Tuning a nanobody against a SWIM-type domain

The binder covers a mostly β-strand surface of a SWIM-type domain-containing protein, along with neighbouring loops and a little helix. Hydrophobic and aromatic side chains lie there among polar and charged ones. Every structure and binding outcome below is a computational estimate, and none has been measured.

Target sequence: MVKLKVSSQVRRKGYTIFKSNGVKIALETNERIHFNVKGENEEHFVIFDKKRKKFSCDCQFFALHEKPCSHIYAAYLFLKSSKRL

Starting nanobody: DVQLVESGGGLVHPGGSLRLSCAASGRTSYIYLVGWFRQAPGKDREFVAAIDGRSGSTYYADSVQGRFTISRDNDKNSVYLQMNSLKPEDTAVYYCAAFVQGYGGTHTPPHVYWGRGTQVTVSS

Modelled complex:
Amino acid sequence: MVKLKVSSQVRRKGYTIFKSNGVKIALETNERIHFNVKGENEEHFVIFDKKRKKFSCDCQFFALHEKPCSHIYAAYLFLKSSKRL
Amino acid sequence: DVQLVESGGGLVHPGGSLRLSCAASGRTSYIYLVGWFRQAPGKDREFVAAIDGRSGSTYYADSVQGRFTISRDNDKNSVYLQMNSLKPEDTAVYYCAAFVQGYGGTHTPPHVYWGRGTQVTVSS
Repeated sequence: MVKLKVSSQVRRKGYTIFKSNGVKIALETNERIHFNVKGENEEHFVIFDKKRKKFSCDCQFFALHEKPCSHIYAAYLFLKSSKRL
Repeated sequence: DVQLVESGGGLVHPGGSLRLSCAASGRTSYIYLVGWFRQAPGKDREFVAAIDGRSGSTYYADSVQGRFTISRDNDKNSVYLQMNSLKPEDTAVYYCAAFVQGYGGTHTPPHVYWGRGTQVTVSS
């Protein structure tokens, strides 16, 4: 039921990250899934809160805008493809 | 918002031990998990160990299970990583990470804060 509204640029970049196997689960707890996500030049950390169905990222885009970035979109695709949403 | 200072890194021989410390300051009341991650040159950052801020439940990567022990001292807002039976493949920069329940209540997404890291080198 989680849907992310993202620009076409964010969608395309997130898809590229996902298809290149850039998303890995670092740690899963009962409440949250923690991801390493490979960006263009750096790794970024994405957290999914299972109860609230919300993502965060430590990248500058998310810090400034609090909107889904390409790293979050990649993690979203990972979860969707593994039927965890 | 949260500051983390790691210490205790250094150079040790294979089979040796080190104890890392992570001191947290700032808005520490919303921390739900404190963890250790490591990154060797040219490799992805990997999870090492974590401890739940409320329950004290611990989590370990398979590669360190049985050799590393994470613990906390709530009075000192500190988390420790006891590293025993160290191997050359444990060589990395070790980062403390604090995972914070979203600022301003339960409706905001969680955040992560990283320390600057401390070098651990295991070499003959």

Residues are numbered sequentially along each chain, without an antibody numbering scheme. The nanobody has three variable loops, CDR1 to CDR3, on a supporting framework. All mutations are in the binder, and each trial is made from and compared with the current lead, the best design so far.

1. What happens when P109A + P110A replaces two adjacent prolines in CDR3? Result: predicted binding is improved, and this variant becomes the current lead. Pro109 lay against the target's Ser56 and Phe62, whereas Ala109 meets Ile47 and Phe55. Ala110 keeps the proline's contact with target Ile47 and its backbone hydrogen bond to Ser56, while binder Thr106 stops packing against target Arg52. Removing two rigid rings may let the loop settle more comfortably, though neither mutation can take the credit alone.

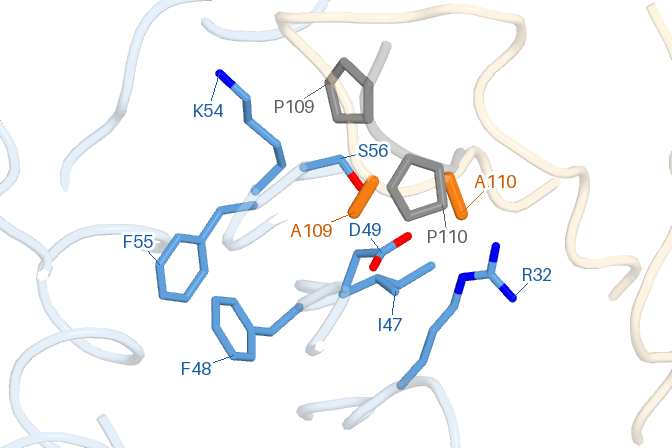
P109A + P110A near target Ile47, Phe55 and Ser56, with old side chains in gray, new ones in orange and target residues in blue. The close-ups each come from a single predicted structure, whose polar contacts are dashed; only those that persist from model to model count as bonds in the text.

2. How does F99L + V112M, exchanging two hydrophobic CDR3 residues for others, affect the design? Result: predicted binding is greatly reduced, and no reliable pose emerges. In the current lead, Phe99 rests against the target's His34, Phe45 and Ile47, and Val112 against Phe45 and Asp58. Both replacements are nonpolar, so this patch may require a particular shape as well as hydrophobicity.

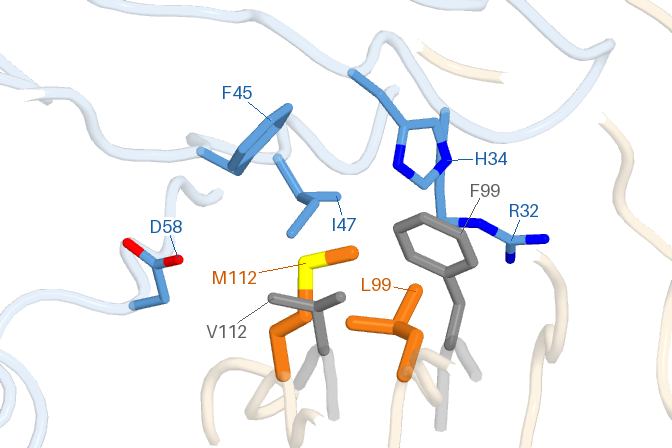
F99L + V112M beside target His34, Phe45, Ile47 and Asp58.

3. What follows from A50I + H107S, a larger residue in CDR2 and a smaller one in CDR3? Result: there is a large reduction in predicted binding. Ala50 only grazed target Leu27, and Ile50 now presses against it. Ser107 hydrogen-bonds to target Glu66, which the histidine merely skirted. However, the pose shifts and binder Phe47 loses target Ala26. New contacts do not guarantee a better interface.

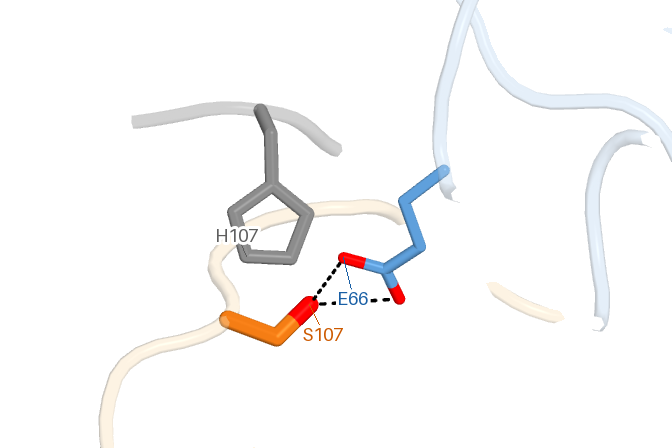
H107S beside target Glu66, with the old binder laid onto the new pose.

4. Does F99Y + T108S, adding a hydroxyl and removing a methyl in CDR3, make a difference? Result: predicted binding is sharply reduced, and the binder cannot be placed with confidence. Thr108 had only glancing contacts, while Phe99 sat against the target's His34, Phe45 and Ile47. A hydroxyl could crowd that patch or lack a partner there, but the serine may contribute too.

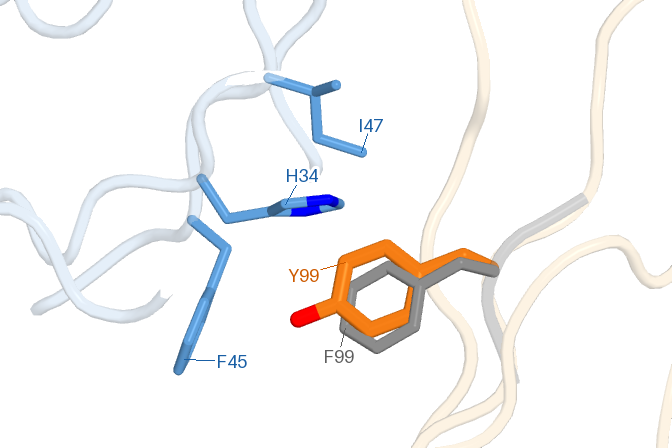
F99Y near target His34, Phe45 and Ile47.

5. What does Y59T + A110E do by shortening a CDR2 residue and adding an acid to CDR3? Result: predicted binding is reduced. Tyr59 covered the target's Leu27 and Thr29, but threonine makes no lasting contact. Glu110 gives up the alanine's contacts with target Ile47 and Ser56, forming a salt bridge with Arg32 but approaching the similarly charged Asp49. The pose moves, and binder Tyr32 hydrogen-bonds to target Arg32 instead of His34. The salt bridge apparently cannot offset these costs.

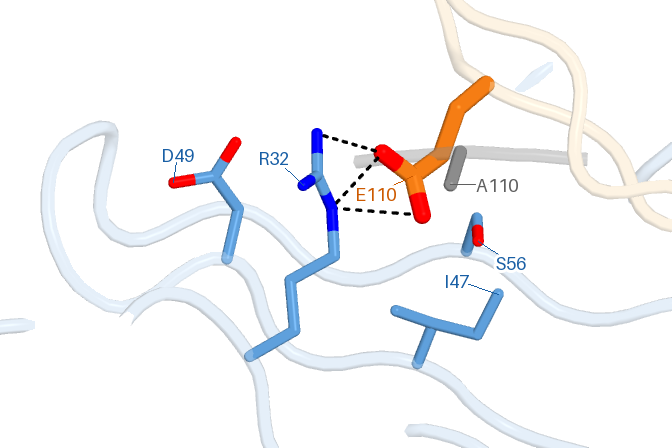
A110E among target Arg32, Ile47, Asp49 and Ser56.

6. How does the design respond to Y32R + G104A, in CDR1 and CDR3 respectively? Result: predicted binding is much reduced, leaving no dependable pose. Binder Tyr32 lay against the target's Arg32 and hydrogen-bonded to its His34, while Gly104 had no consistent contact. An arginine facing another arginine could be repelled, although losing the glycine might also disturb CDR3.

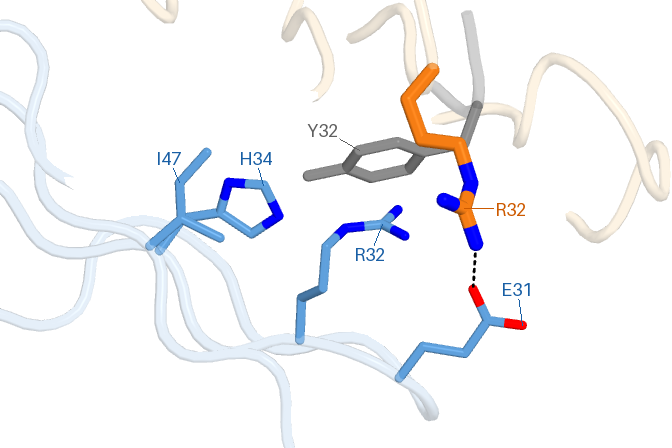
Y32R near target Glu31, Arg32, His34 and Ile47.

7. What about Y32I alone, putting a branched aliphatic residue in CDR1? Result: a steep reduction in predicted binding follows. Isoleucine still touches target Arg32 but cannot hydrogen-bond to His34. The binder shifts, gaining a salt bridge from its Asp52 to target Arg32, while its framework residues Phe37 and Arg45 lose target Phe45 and Asn36 respectively. The tyrosine seems to help set the binder's position.

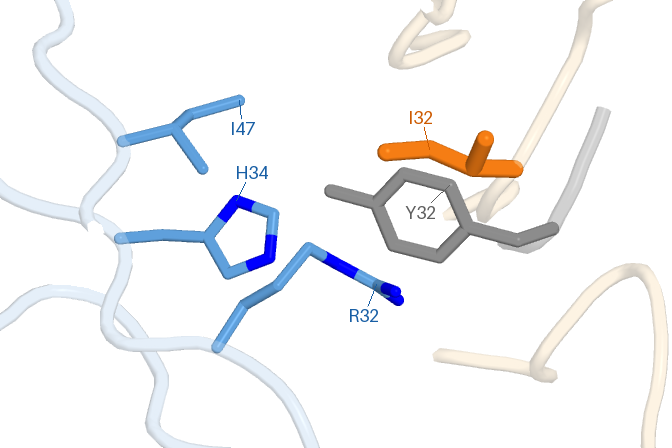
Y32I beside target Arg32, His34 and Ile47.

8. Where does F99H + G104Y, with two new polar rings in CDR3, take the design? Result: predicted binding is heavily reduced, and the modelled pose is unreliable. Histidine is smaller and more polar than phenylalanine, so it may cover the target's Phe45 and Ile47 poorly. The bulky tyrosine, replacing a glycine with no regular target contact, could also reshape the loop.

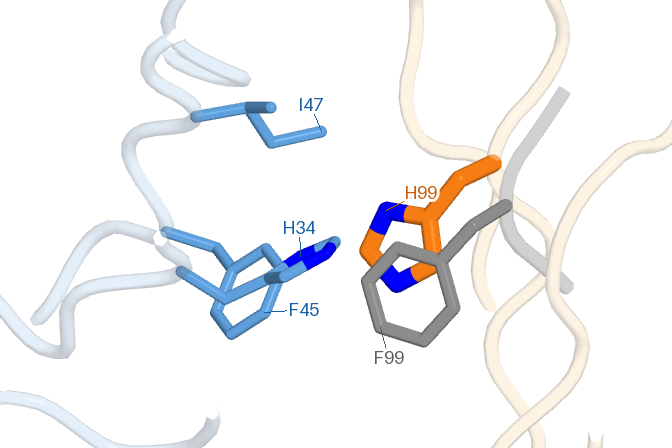
F99H near target His34, Phe45 and Ile47.

9. What comes of Y32V + A50I, which places branched side chains in CDR1 and CDR2? Result: predicted binding is again greatly reduced, with no trustworthy placement. Valine cannot supply the tyrosine's hydrogen bond to target His34, and Ile50 adds bulk near target Leu27. Both trials containing A50I fare badly, but neither isolates it.

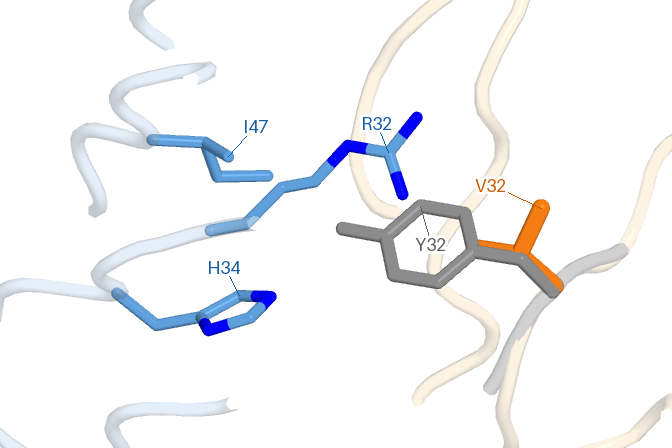
Y32V near target Arg32, His34 and Ile47, with the variant laid onto the earlier design's pose.

10. How does CDR3 take G102P + A109R, which adds a rigid ring and a positive charge? Result: predicted binding is essentially unchanged, so the current lead stays. Pro102 loses the backbone hydrogen bond that glycine made to target Arg52. Arg109 lies against the target's Phe62 and Ala63 rather than Ile47 and Phe55. Elsewhere, binder Arg45 and Val112 lose target Asn36 and Asp58 respectively. These positions may be tolerant, or the two effects may cancel.

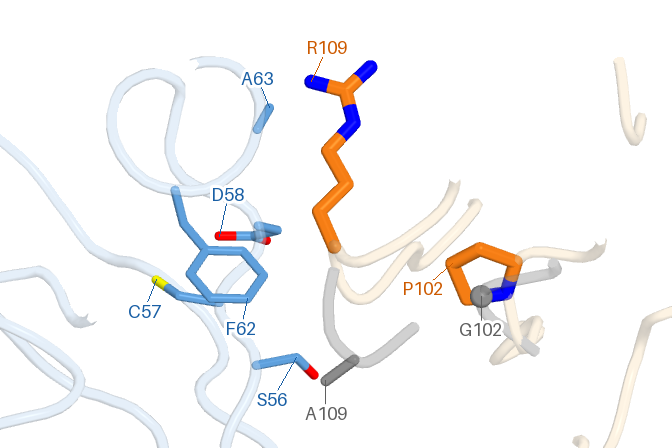
A109R + G102P, with target Ser56, Asp58, Phe62 and Ala63 drawn and the old binder laid onto the new pose.

11. What is the effect of H107L, making one CDR3 residue nonpolar? Result: the mutation reduces predicted binding. His107 brushed the target's Lys54, Phe55, Phe62 and Glu66, whereas leucine settles against Phe62. The contacts do not explain the decline, though histidine may better suit this partly charged neighbourhood.

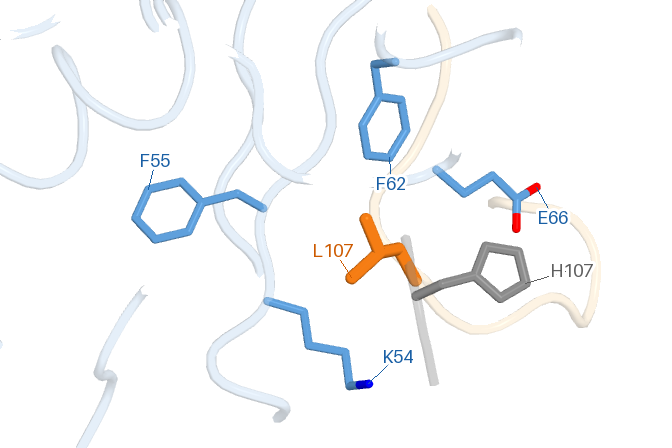
H107L among target Lys54, Phe55, Phe62 and Glu66.

12. What if Y32F + V112T removes a hydroxyl from CDR1 and adds one to CDR3? Result: predicted binding is reduced by a wide margin. Phe32 retains the contact with target Arg32 but loses the hydrogen bond to His34. Thr112 only skims the target's Phe45 and Ile47, where valine sat firmly against Phe45 and Asp58. Either loss could matter, and a new contact between binder Ala109 and target Phe62 does not compensate.

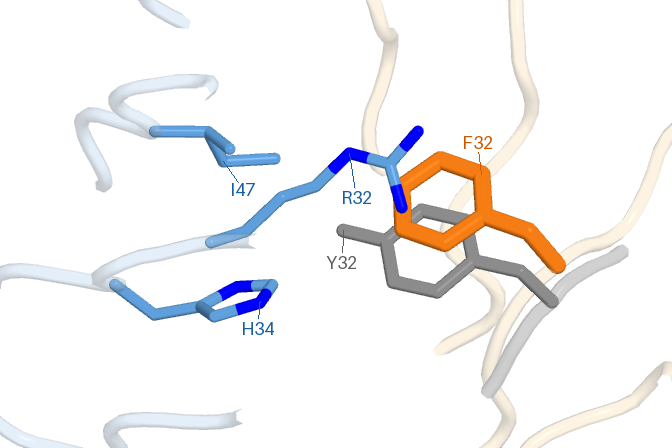
Y32F beside target Arg32, His34 and Ile47.

13. How does Y32H, a smaller polar ring in CDR1, compare? Result: predicted binding is strongly reduced. Histidine lies against target Arg32 and hydrogen-bonds to it, but the bond to target His34 is gone. Binder Asp52 also comes near the negatively charged target Glu31. Tyrosine's reach to His34 may matter more than simply having a hydrogen-bonding ring.

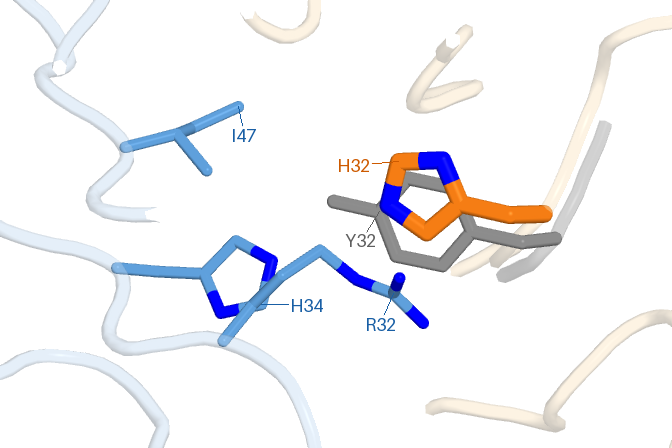
Y32H near target Arg32, His34 and Ile47.

14. What happens when Y59L swaps a CDR2 aromatic for leucine? Result: predicted binding is reduced. Tyrosine rested on the target's Leu27 and Thr29, while leucine makes only faint contact with Leu27 and Glu28. Binder Phe37 gains target Leu27, but binder Phe47 loses target Ala26. As with threonine in trial 5, the shorter side chain seems unable to cover this edge.

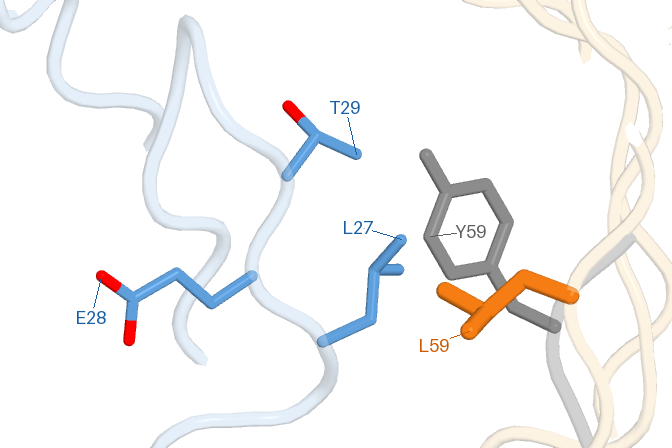
Y59L beside target Leu27, Glu28 and Thr29.

15. What does F99P + G102L do to the first part of CDR3? Result: predicted binding is severely reduced, and no convincing pose is found. Proline removes the aromatic ring that met the target's His34, Phe45 and Ile47. Leucine replaces the glycine whose backbone bonded to target Arg52. Both restrict the backbone, so altered loop shape may compound the lost packing.

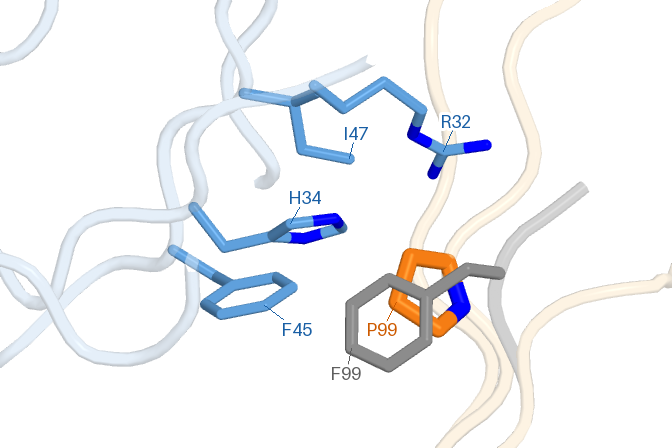
F99P near target Arg32, His34, Phe45 and Ile47.

16. How does the design fare with Y32G, which removes a CDR1 side chain? Result: the reduction in predicted binding is large, and the binder's placement becomes uncertain. Glycine has no ring to lay against target Arg32 and no hydroxyl to offer His34, and it may loosen the loop too.

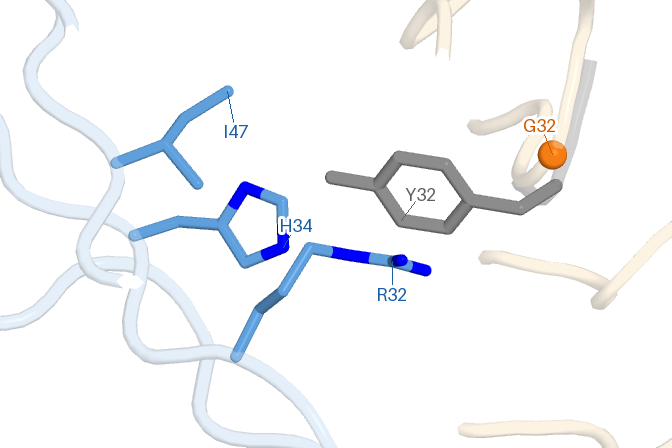
Y32G near target Arg32, His34 and Ile47.

17. What follows when V112R puts a long, charged side chain late in CDR3? Result: predicted binding is improved, making this variant the current lead. Arg112 keeps the valine's contact with target Phe45, leaves Asp58 and hydrogen-bonds to Asn36. The pose shifts, bringing binder Tyr32 against target His34 and Ile47, and binder Leu33 against target Leu27. Binder Phe37 loses target Phe45, and binder Asp44 loses its salt bridges to target Lys24 and Lys38. Arginine's nonpolar stem and polar tip plausibly suit the neighbouring Phe45 and Asn36, though the repositioning may also contribute.

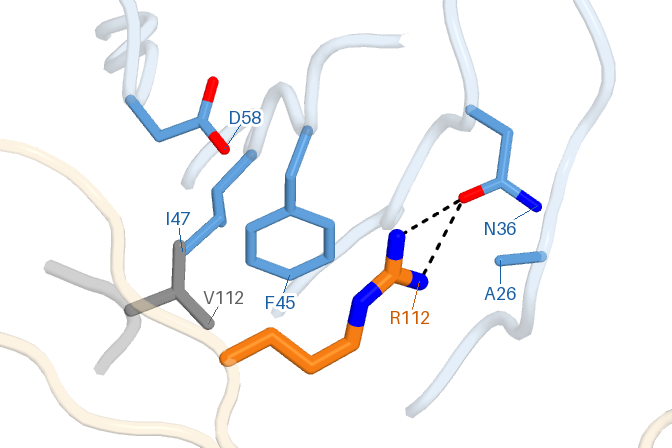
V112R among target Asn36, Phe45, Ile47 and Asp58.

The best design overall carries P109A + P110A + V112R. Its predicted binding is improved over the start, and its modelled interface is moderately confident.

Final nanobody: DVQLVESGGGLVHPGGSLRLSCAASGRTSYIYLVGWFRQAPGKDREFVAAIDGRSGSTYYADSVQGRFTISRDNDKNSVYLQMNSLKPEDTAVYYCAAFVQGYGGTHTAAHRYWGRGTQVTVSS

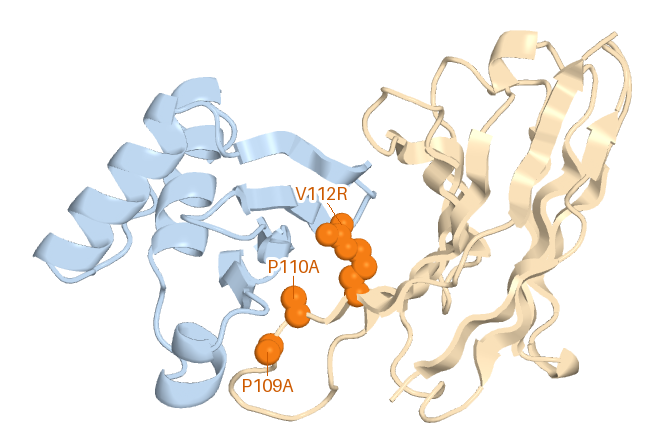
The final complex, with the target in pale blue, the binder in pale orange and side chains differing from the start as orange spheres.

What does this target want from a binder? The predictions favor close coverage of its Leu27, His34, Phe45 and Ile47, with hydrogen bonds around them. Binder position 32 has the clearest preference: tyrosine, which lies against target Arg32 and bonds to His34. Phenylalanine at binder position 99 also appears important, although it is only ever replaced alongside another mutation. Tyrosine at 59 is preferred beside target Thr29, and histidine at 107 beside target Phe62 and Glu66.

Further along CDR3, the predictions favor alanines over the proline pair at 109 and 110, and arginine at 112 to span target Phe45 and Asn36. They discourage replacing binder Tyr32, Phe99 or Tyr59. More tentatively, they argue against added bulk at binder position 50 and an acid at 110, near target Asp49.